The binder covered a mostly helical surface of a VapC family toxin from Nostocales, part of a type II toxin-antitoxin system. This surface combined a hydrophobic patch with a border of positively charged side chains. All structures and binding effects described here came from computation, not measurement.

Target sequence: MYLLDTNHCTFLIEAEPKVVNHFRELGQVTLATSATVAGELRFMSQNSQQETANFIKIRAFLNRIDIYPIDAETAEVYGDFKSEIIKRFAVKEKSKRQTTKLQEIGIGENDLWIAATALRHSLILVTSDSDFQRMRQVREFSVESWI

Starting minibinder, 79 residues: DEEAESVIAFLAYFFEYFGEDDDDEGLEEDLIEAIDYLKEIAKDYPDDPDIVERAKEVIKILSEALEEYRRRRRRRRRR

A model of the two together, with the target as the first chain:
């Protein structure tokens, strides 16, 4: 099962040829995304000059894919993984690790929630963002790019 | 009219790849909603015969998928 990041959801919604062609080659597959990505897509549908067209496409897309919630088990994975990431990439001073923000080490909070969702459910994360490869130095999870 | 073409293109390909999951109860409603949007596009662009023709082609494809889904549902209920 594939867990799509925001960019890959957008590539499908905008019919990006390379991503559509890869999707066609997979045949009958289950597609998923995280609750945080679904929220970003809903926000995008409301802030576009082309609100009607984007609303139609995003609604049809989200109605047909699985949306994984942030449940208690995902939150546990997120918190543990965040601590491990900070220990790996932050400055060596231990007291500074307690106040280190993910953005100071170049990793977004939404990306970490996506990775935690993939880890929690053993999903193949579909992304081209190199930050996930940095996260994979800390914990192994499956990553593919469709572009 | 680029927005209309974008919706038509997306709906044309996206529903093609959903599987034969017999328990996909939401598929009927999603297909009906997509067909309704395409009908509105055809009505909203009467001066663009290419858009109207493309919308009608995709409506036919989705309508055939809807009929196939309904046929499978009737067979399951008779078991």

The binder's first helix laid aromatic side chains against target Leu12, Ile13, Val20, Phe23 and Phe61, while its second helix ran past target Ile56, Arg59 and Arg64. Each candidate carried one mutation and was compared with the template, the best design up to that point.

Under Y13F, predicted affinity for the target went down. Binder Tyr13, in the first helix, had hydrogen-bonded to the backbone of target Leu12 and rested against Ala15, Val20 and Phe23. Phenylalanine kept much of the packing but could not make that bond, suggesting that the hydroxyl mattered. The starting design remained the template.

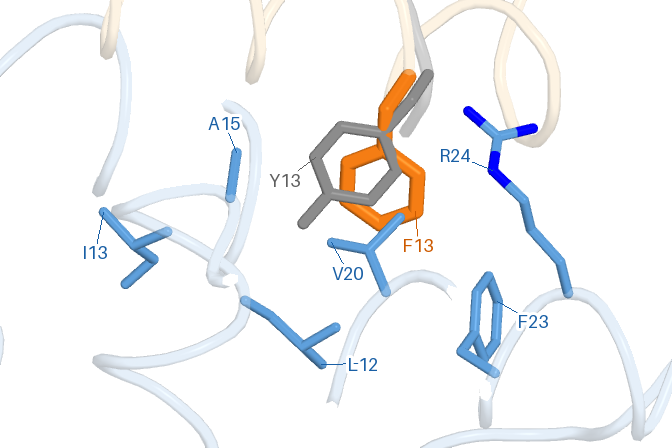
Y13F near target Leu12, Ala15, Val20 and Phe23, with the old side chain in gray, the new one in orange and target residues in blue. The close-ups each come from a single predicted structure, whose polar contacts are dashed; the text counts only contacts that most of the models share.

With Y37L in place, modelled binding was far stronger than for the template. In the second helix, binder Tyr37 had touched target Ile56, whereas leucine reached both Ile56 and Ala53. Binder Phe14 and Phe15 also gained contact with target Ala60, although some contacts elsewhere were lost. The smaller aliphatic side chain may have let the helices settle better onto this nonpolar stretch. This candidate became the template.

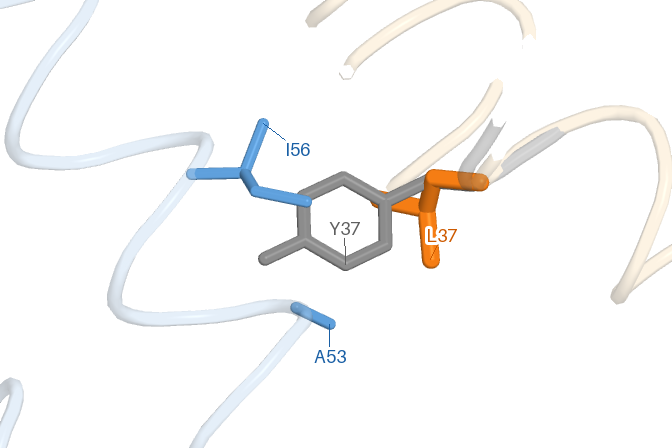
Y37L beside target Ala53 and Ile56, with the old binder laid onto the new pose.

E29R was tried next, and binding held steady, per model. Binder Glu29, in the second helix, had formed a salt bridge with target Arg59. Arginine still lay against Arg59 but brought like charges together. The bridge therefore seemed dispensable, and the template was unchanged.

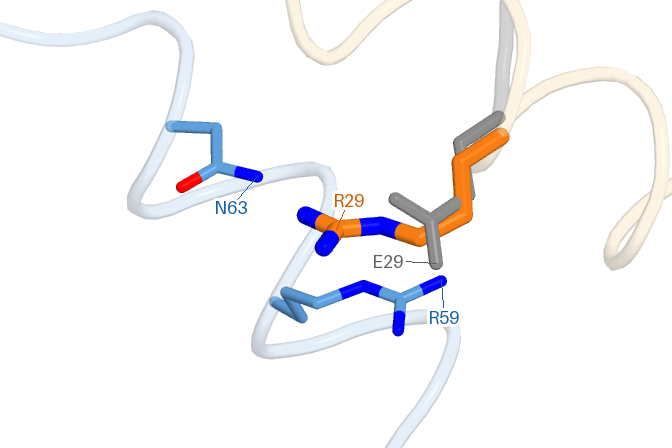
E29R with target Arg59 and Asn63.

Under V7T, computed affinity went up. Binder Val7, in the first helix, had leaned against target Lys57. Threonine, similar in size and branching, preserved that contact and added a hydrogen bond to the lysine, which probably explained the gain. V7T was carried forward alongside Y37L.

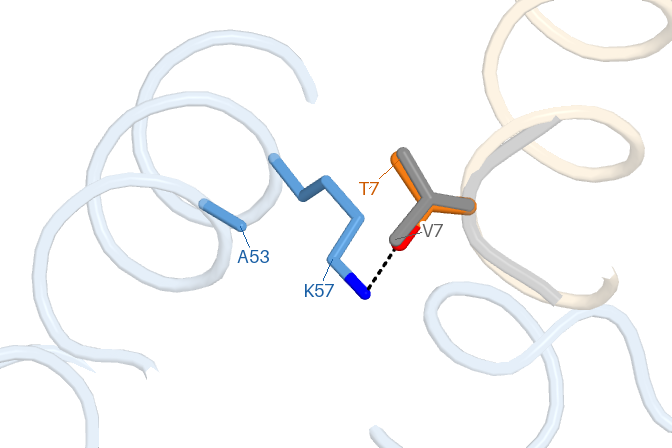
V7T with target Ala53 and Lys57.

With E3F in place, predicted binding was about the same as for the template. Near the binder's N-terminus, Glu3 had touched and hydrogen-bonded to target Gln50. Phenylalanine exchanged the bond for added contact with target Ala53, apparently an even trade, and was not kept.

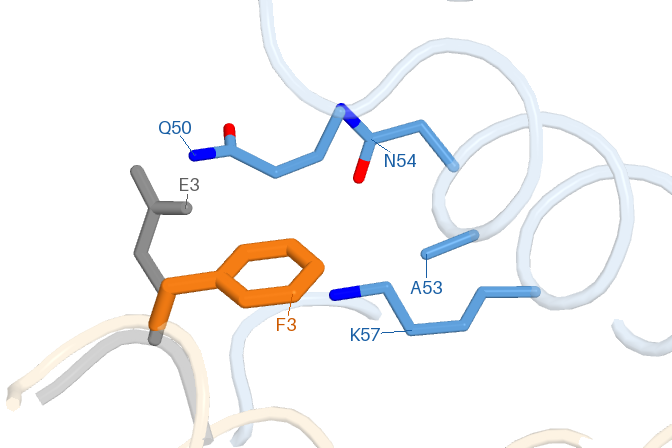
E3F with target Gln50, Ala53, Asn54 and Lys57.

When D24E was tried, binding dropped, per model. Binder Asp24, in the loop between the first two helices, formed a salt bridge with target Arg64. Glutamate retained the bridge and also lay against the arginine, so the contacts did not explain the decline. Aspartate, which may better suit the loop's shape, was retained.

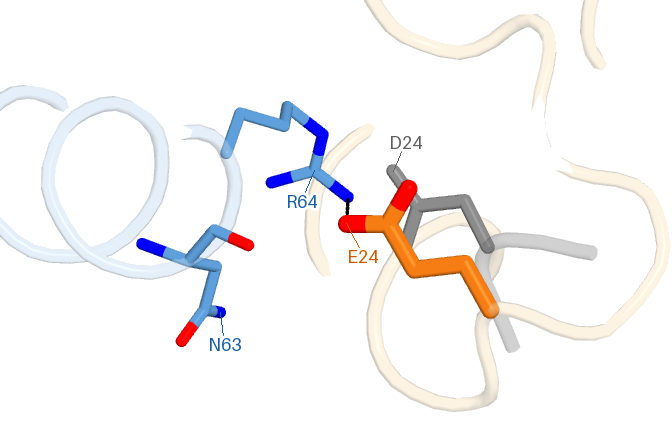
D24E with target Asn63 and Arg64.

Under E33Y, predicted affinity held steady. Binder Glu33, in the second helix, touched target Ile56 and paired with the charge of Arg59. Tyrosine lay against both residues, and this packing may have offset the lost salt bridge. The template stayed as it was.

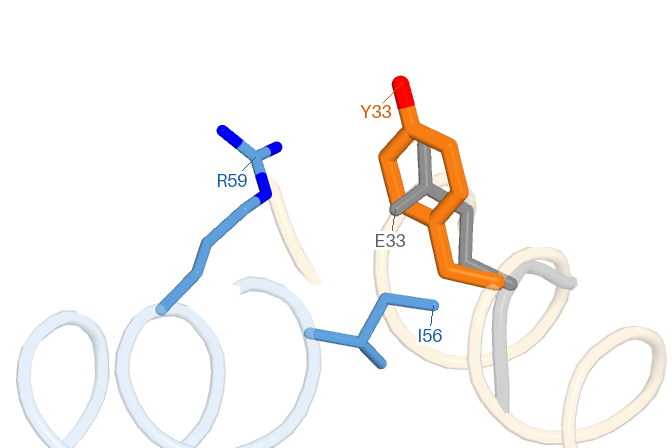
E33Y with target Ile56 and Arg59.

With F15L in place, modelled binding was weaker than for the template. Binder Phe15, in the first helix, contacted target Ala60 and Arg64, but leucine reached only Arg64. Binder Tyr17 also lost its hydrogen bond to the backbone of target Val29. The larger ring seemed to fill this space better and was kept.

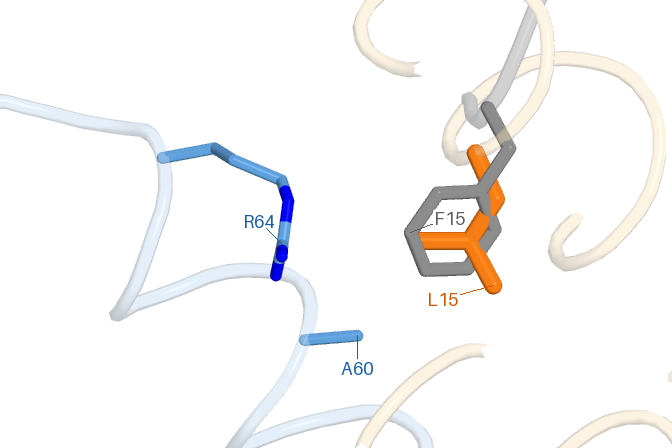
F15L with target Ala60 and Arg64.

A34D was tried, and binding dropped steeply, per model. Binder Ala34, in the second helix, only grazed target Ile56. Aspartate came near Ala60 and Arg64 as well but formed no salt bridge. Meanwhile, binder Phe15 lost contact with those two residues, and binder Glu29 lost its bridge to target Arg59. An unpaired charge in a confined site probably disturbed its neighbours, and the mutation was discarded.

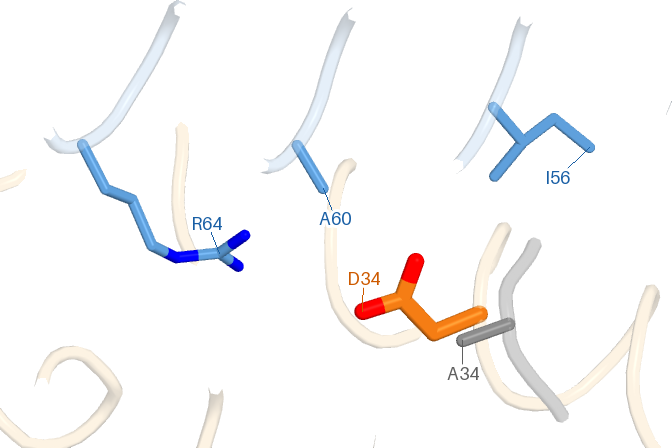
A34D with target Ile56, Ala60 and Arg64.

Under Y13E, computed affinity fell sharply. Glutamate gave up binder Tyr13's hydrogen bond to target Leu12 and its packing with Leu12, Ala15 and Phe23, keeping only the Val20 contact. A new salt bridge to target Arg24 apparently could not make up for vacating the hydrophobic patch, so tyrosine stayed.

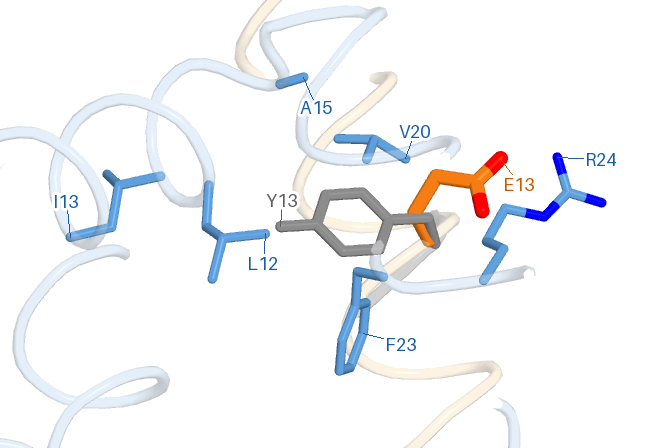
Y13E with target Leu12, Ala15, Val20, Phe23 and Arg24.

With A34I in place, predicted binding was weaker than for the template. Isoleucine merely brushed target Ile56 and Ala60, while binder Phe14 lost contact with Ala60 and binder Glu33 with Ile56. Together with A34D, this suggested that the site had little room for added bulk and even less tolerance of a negative charge. Alanine was retained.

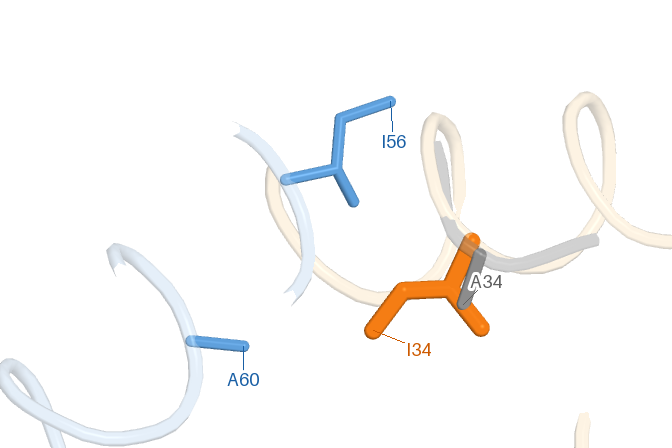
A34I with target Ile56 and Ala60.

When G26A was tried, binding held steady, per model. Binder Gly26, early in the second helix, lay just within reach of target Arg64. The added methyl group skimmed target Asn63 too, but made no substantial contact and was not adopted.

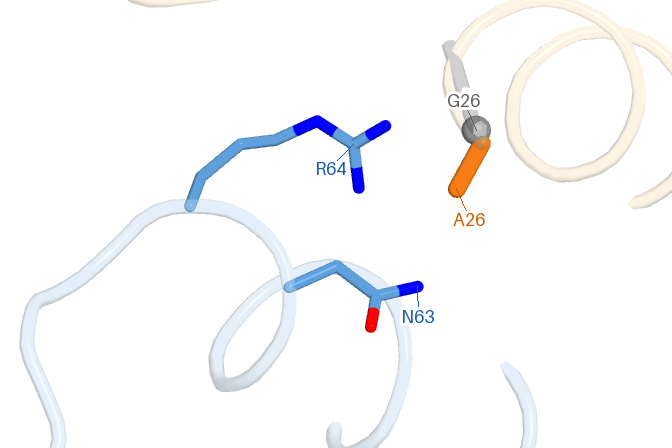
G26A with target Asn63 and Arg64.

Under E3M, predicted affinity was essentially unchanged. Methionine kept binder Glu3's contact with target Gln50 but not its hydrogen bond. As with E3F, that bond appeared to contribute little, and the template stood.

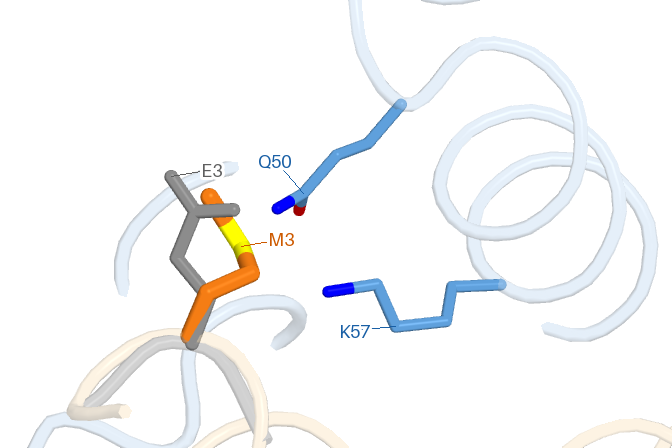
E3M with target Gln50 and Lys57.

With F14W in place, modelled binding was about the same as for the template. Binder Phe14, in the first helix, sat against target Ala60, Phe61 and Arg64. Tryptophan extended this to target Leu31 and Ile65 and hydrogen-bonded to the Ala60 backbone. However, binder Phe15 lost contact with target Arg64, and binder Tyr17 lost its bond to target Val29. Gains and losses may have cancelled, and phenylalanine was kept.

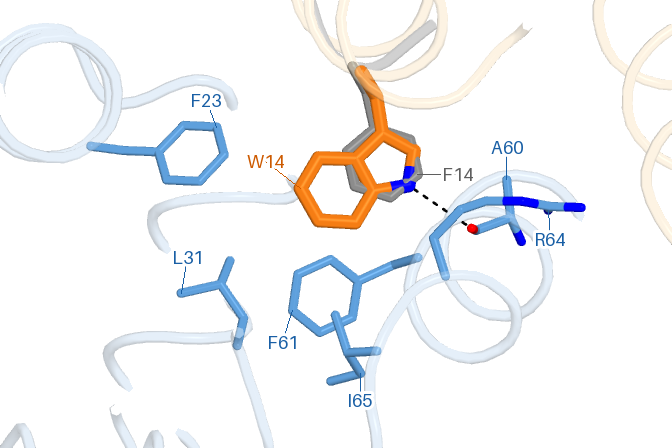
F14W with target Leu31, Ala60, Phe61, Arg64 and Ile65.

Y13Q was tried, and binding dropped markedly, per model. Glutamine touched only target Arg24, abandoning the backbone bond and hydrophobic contacts of binder Tyr13. Binder Phe18 also lost contact with target Phe23. Since neutral glutamine and charged glutamate both fared much worse than the template, the missing ring was probably the main cause. The mutation was not kept.

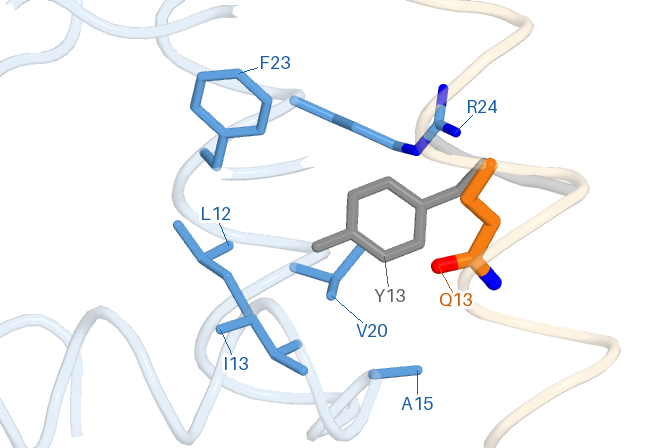
Y13Q with target Leu12, Ala15, Val20, Phe23 and Arg24.

Under D30N, computed affinity went far down. Binder Asp30, in the second helix, formed salt bridges with target Arg59 and Arg64 and a hydrogen bond with Asn63. Asparagine, nearly the same shape but uncharged, made none of these and touched only target Ala60. Binder Phe15 lost its target contacts too. The negative charge appeared to organize this region, and aspartate stayed.

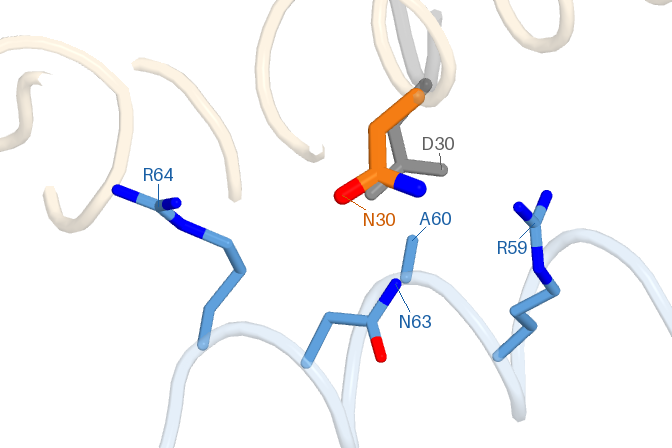
D30N with target Arg59, Ala60, Asn63 and Arg64.

With L27E in place, predicted binding was far weaker than for the template. At this second-helix position, leucine and glutamate alike made only glancing contact with target Arg64, so direct contacts did not explain the result. Binder Tyr17 lost its hydrogen bonds to the backbone of target Gly27 and Val29, hinting at a wider shift. Leucine may have supported the binder's own helix packing, and it was retained.

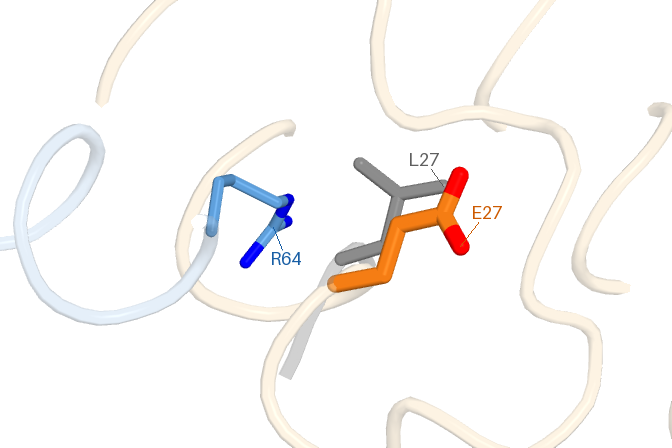
L27E with target Arg64.

When Y17F was tried, binding held steady, per model. Binder Tyr17, in the first helix, rested on target Phe23 and hydrogen-bonded to the backbone of target Gly27 and Val29. Phenylalanine lost those bonds but touched target Arg24 as well as Phe23. This hydroxyl thus seemed replaceable, and losing its bonds was unlikely by itself to explain the L27E result. The template was unchanged.

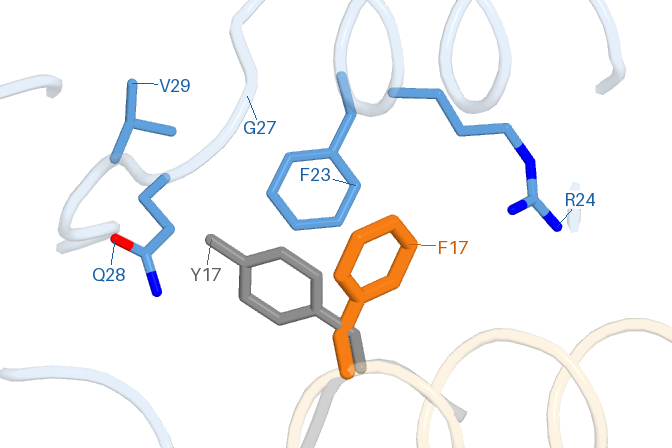
Y17F with target Phe23, Arg24, Gly27 and Val29.

Under E16Q, predicted affinity stayed level. Binder Glu16, in the first helix, formed a salt bridge with target Arg24, which glutamine scarcely reached. The bridge apparently added little, and the mutation was not adopted.

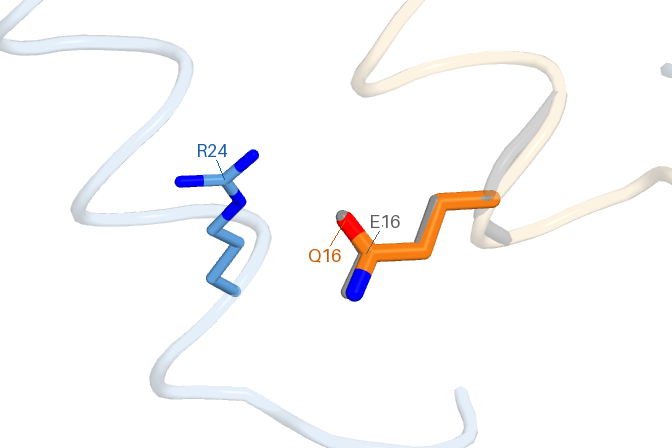
E16Q with target Arg24.

The best design overall was the starting binder with V7T/Y37L. It had a confidently modelled interface and was predicted to bind far more strongly than the starting design.

Final sequence: DEEAESTIAFLAYFFEYFGEDDDDEGLEEDLIEAIDLLKEIAKDYPDDPDIVERAKEVIKILSEALEEYRRRRRRRRRR

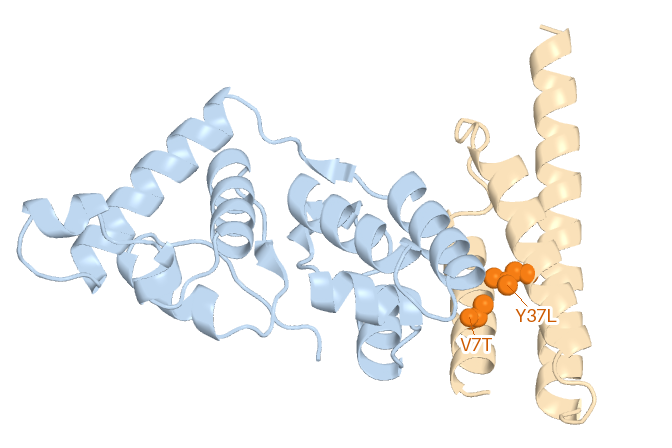
The whole final complex, with the target in pale blue, the binder in pale orange and the V7T/Y37L side chains as orange spheres.

The predictions favored an aromatic first helix over the target's hydrophobic patch. Binder position 13 called for tyrosine, with its ring against target Val20 and Phe23 and a hydrogen bond to the Leu12 backbone. Position 15 did better with phenylalanine than leucine beside target Ala60 and Arg64, while positions 14 and 17 each accepted another aromatic residue. Binder Phe10 and Phe18 also lined the interface but were not varied. Threonine at binder position 7 suited target Lys57, and leucine at position 37 suited target Ala53 and Ile56.

Among the acidic residues, the predictions most clearly favored binder Asp30, bridging target Arg59 and Arg64, and preferred aspartate to glutamate at binder position 24. The salt bridges from binder positions 16, 29 and 33 could each be given up, and positions 3 and 26 tolerated the mutations tried. The changes to avoid were removing the ring or hydroxyl of binder Tyr13, neutralizing Asp30, enlarging Ala34, and placing acidic side chains at binder positions 27 or 34, despite the nearby target Arg64.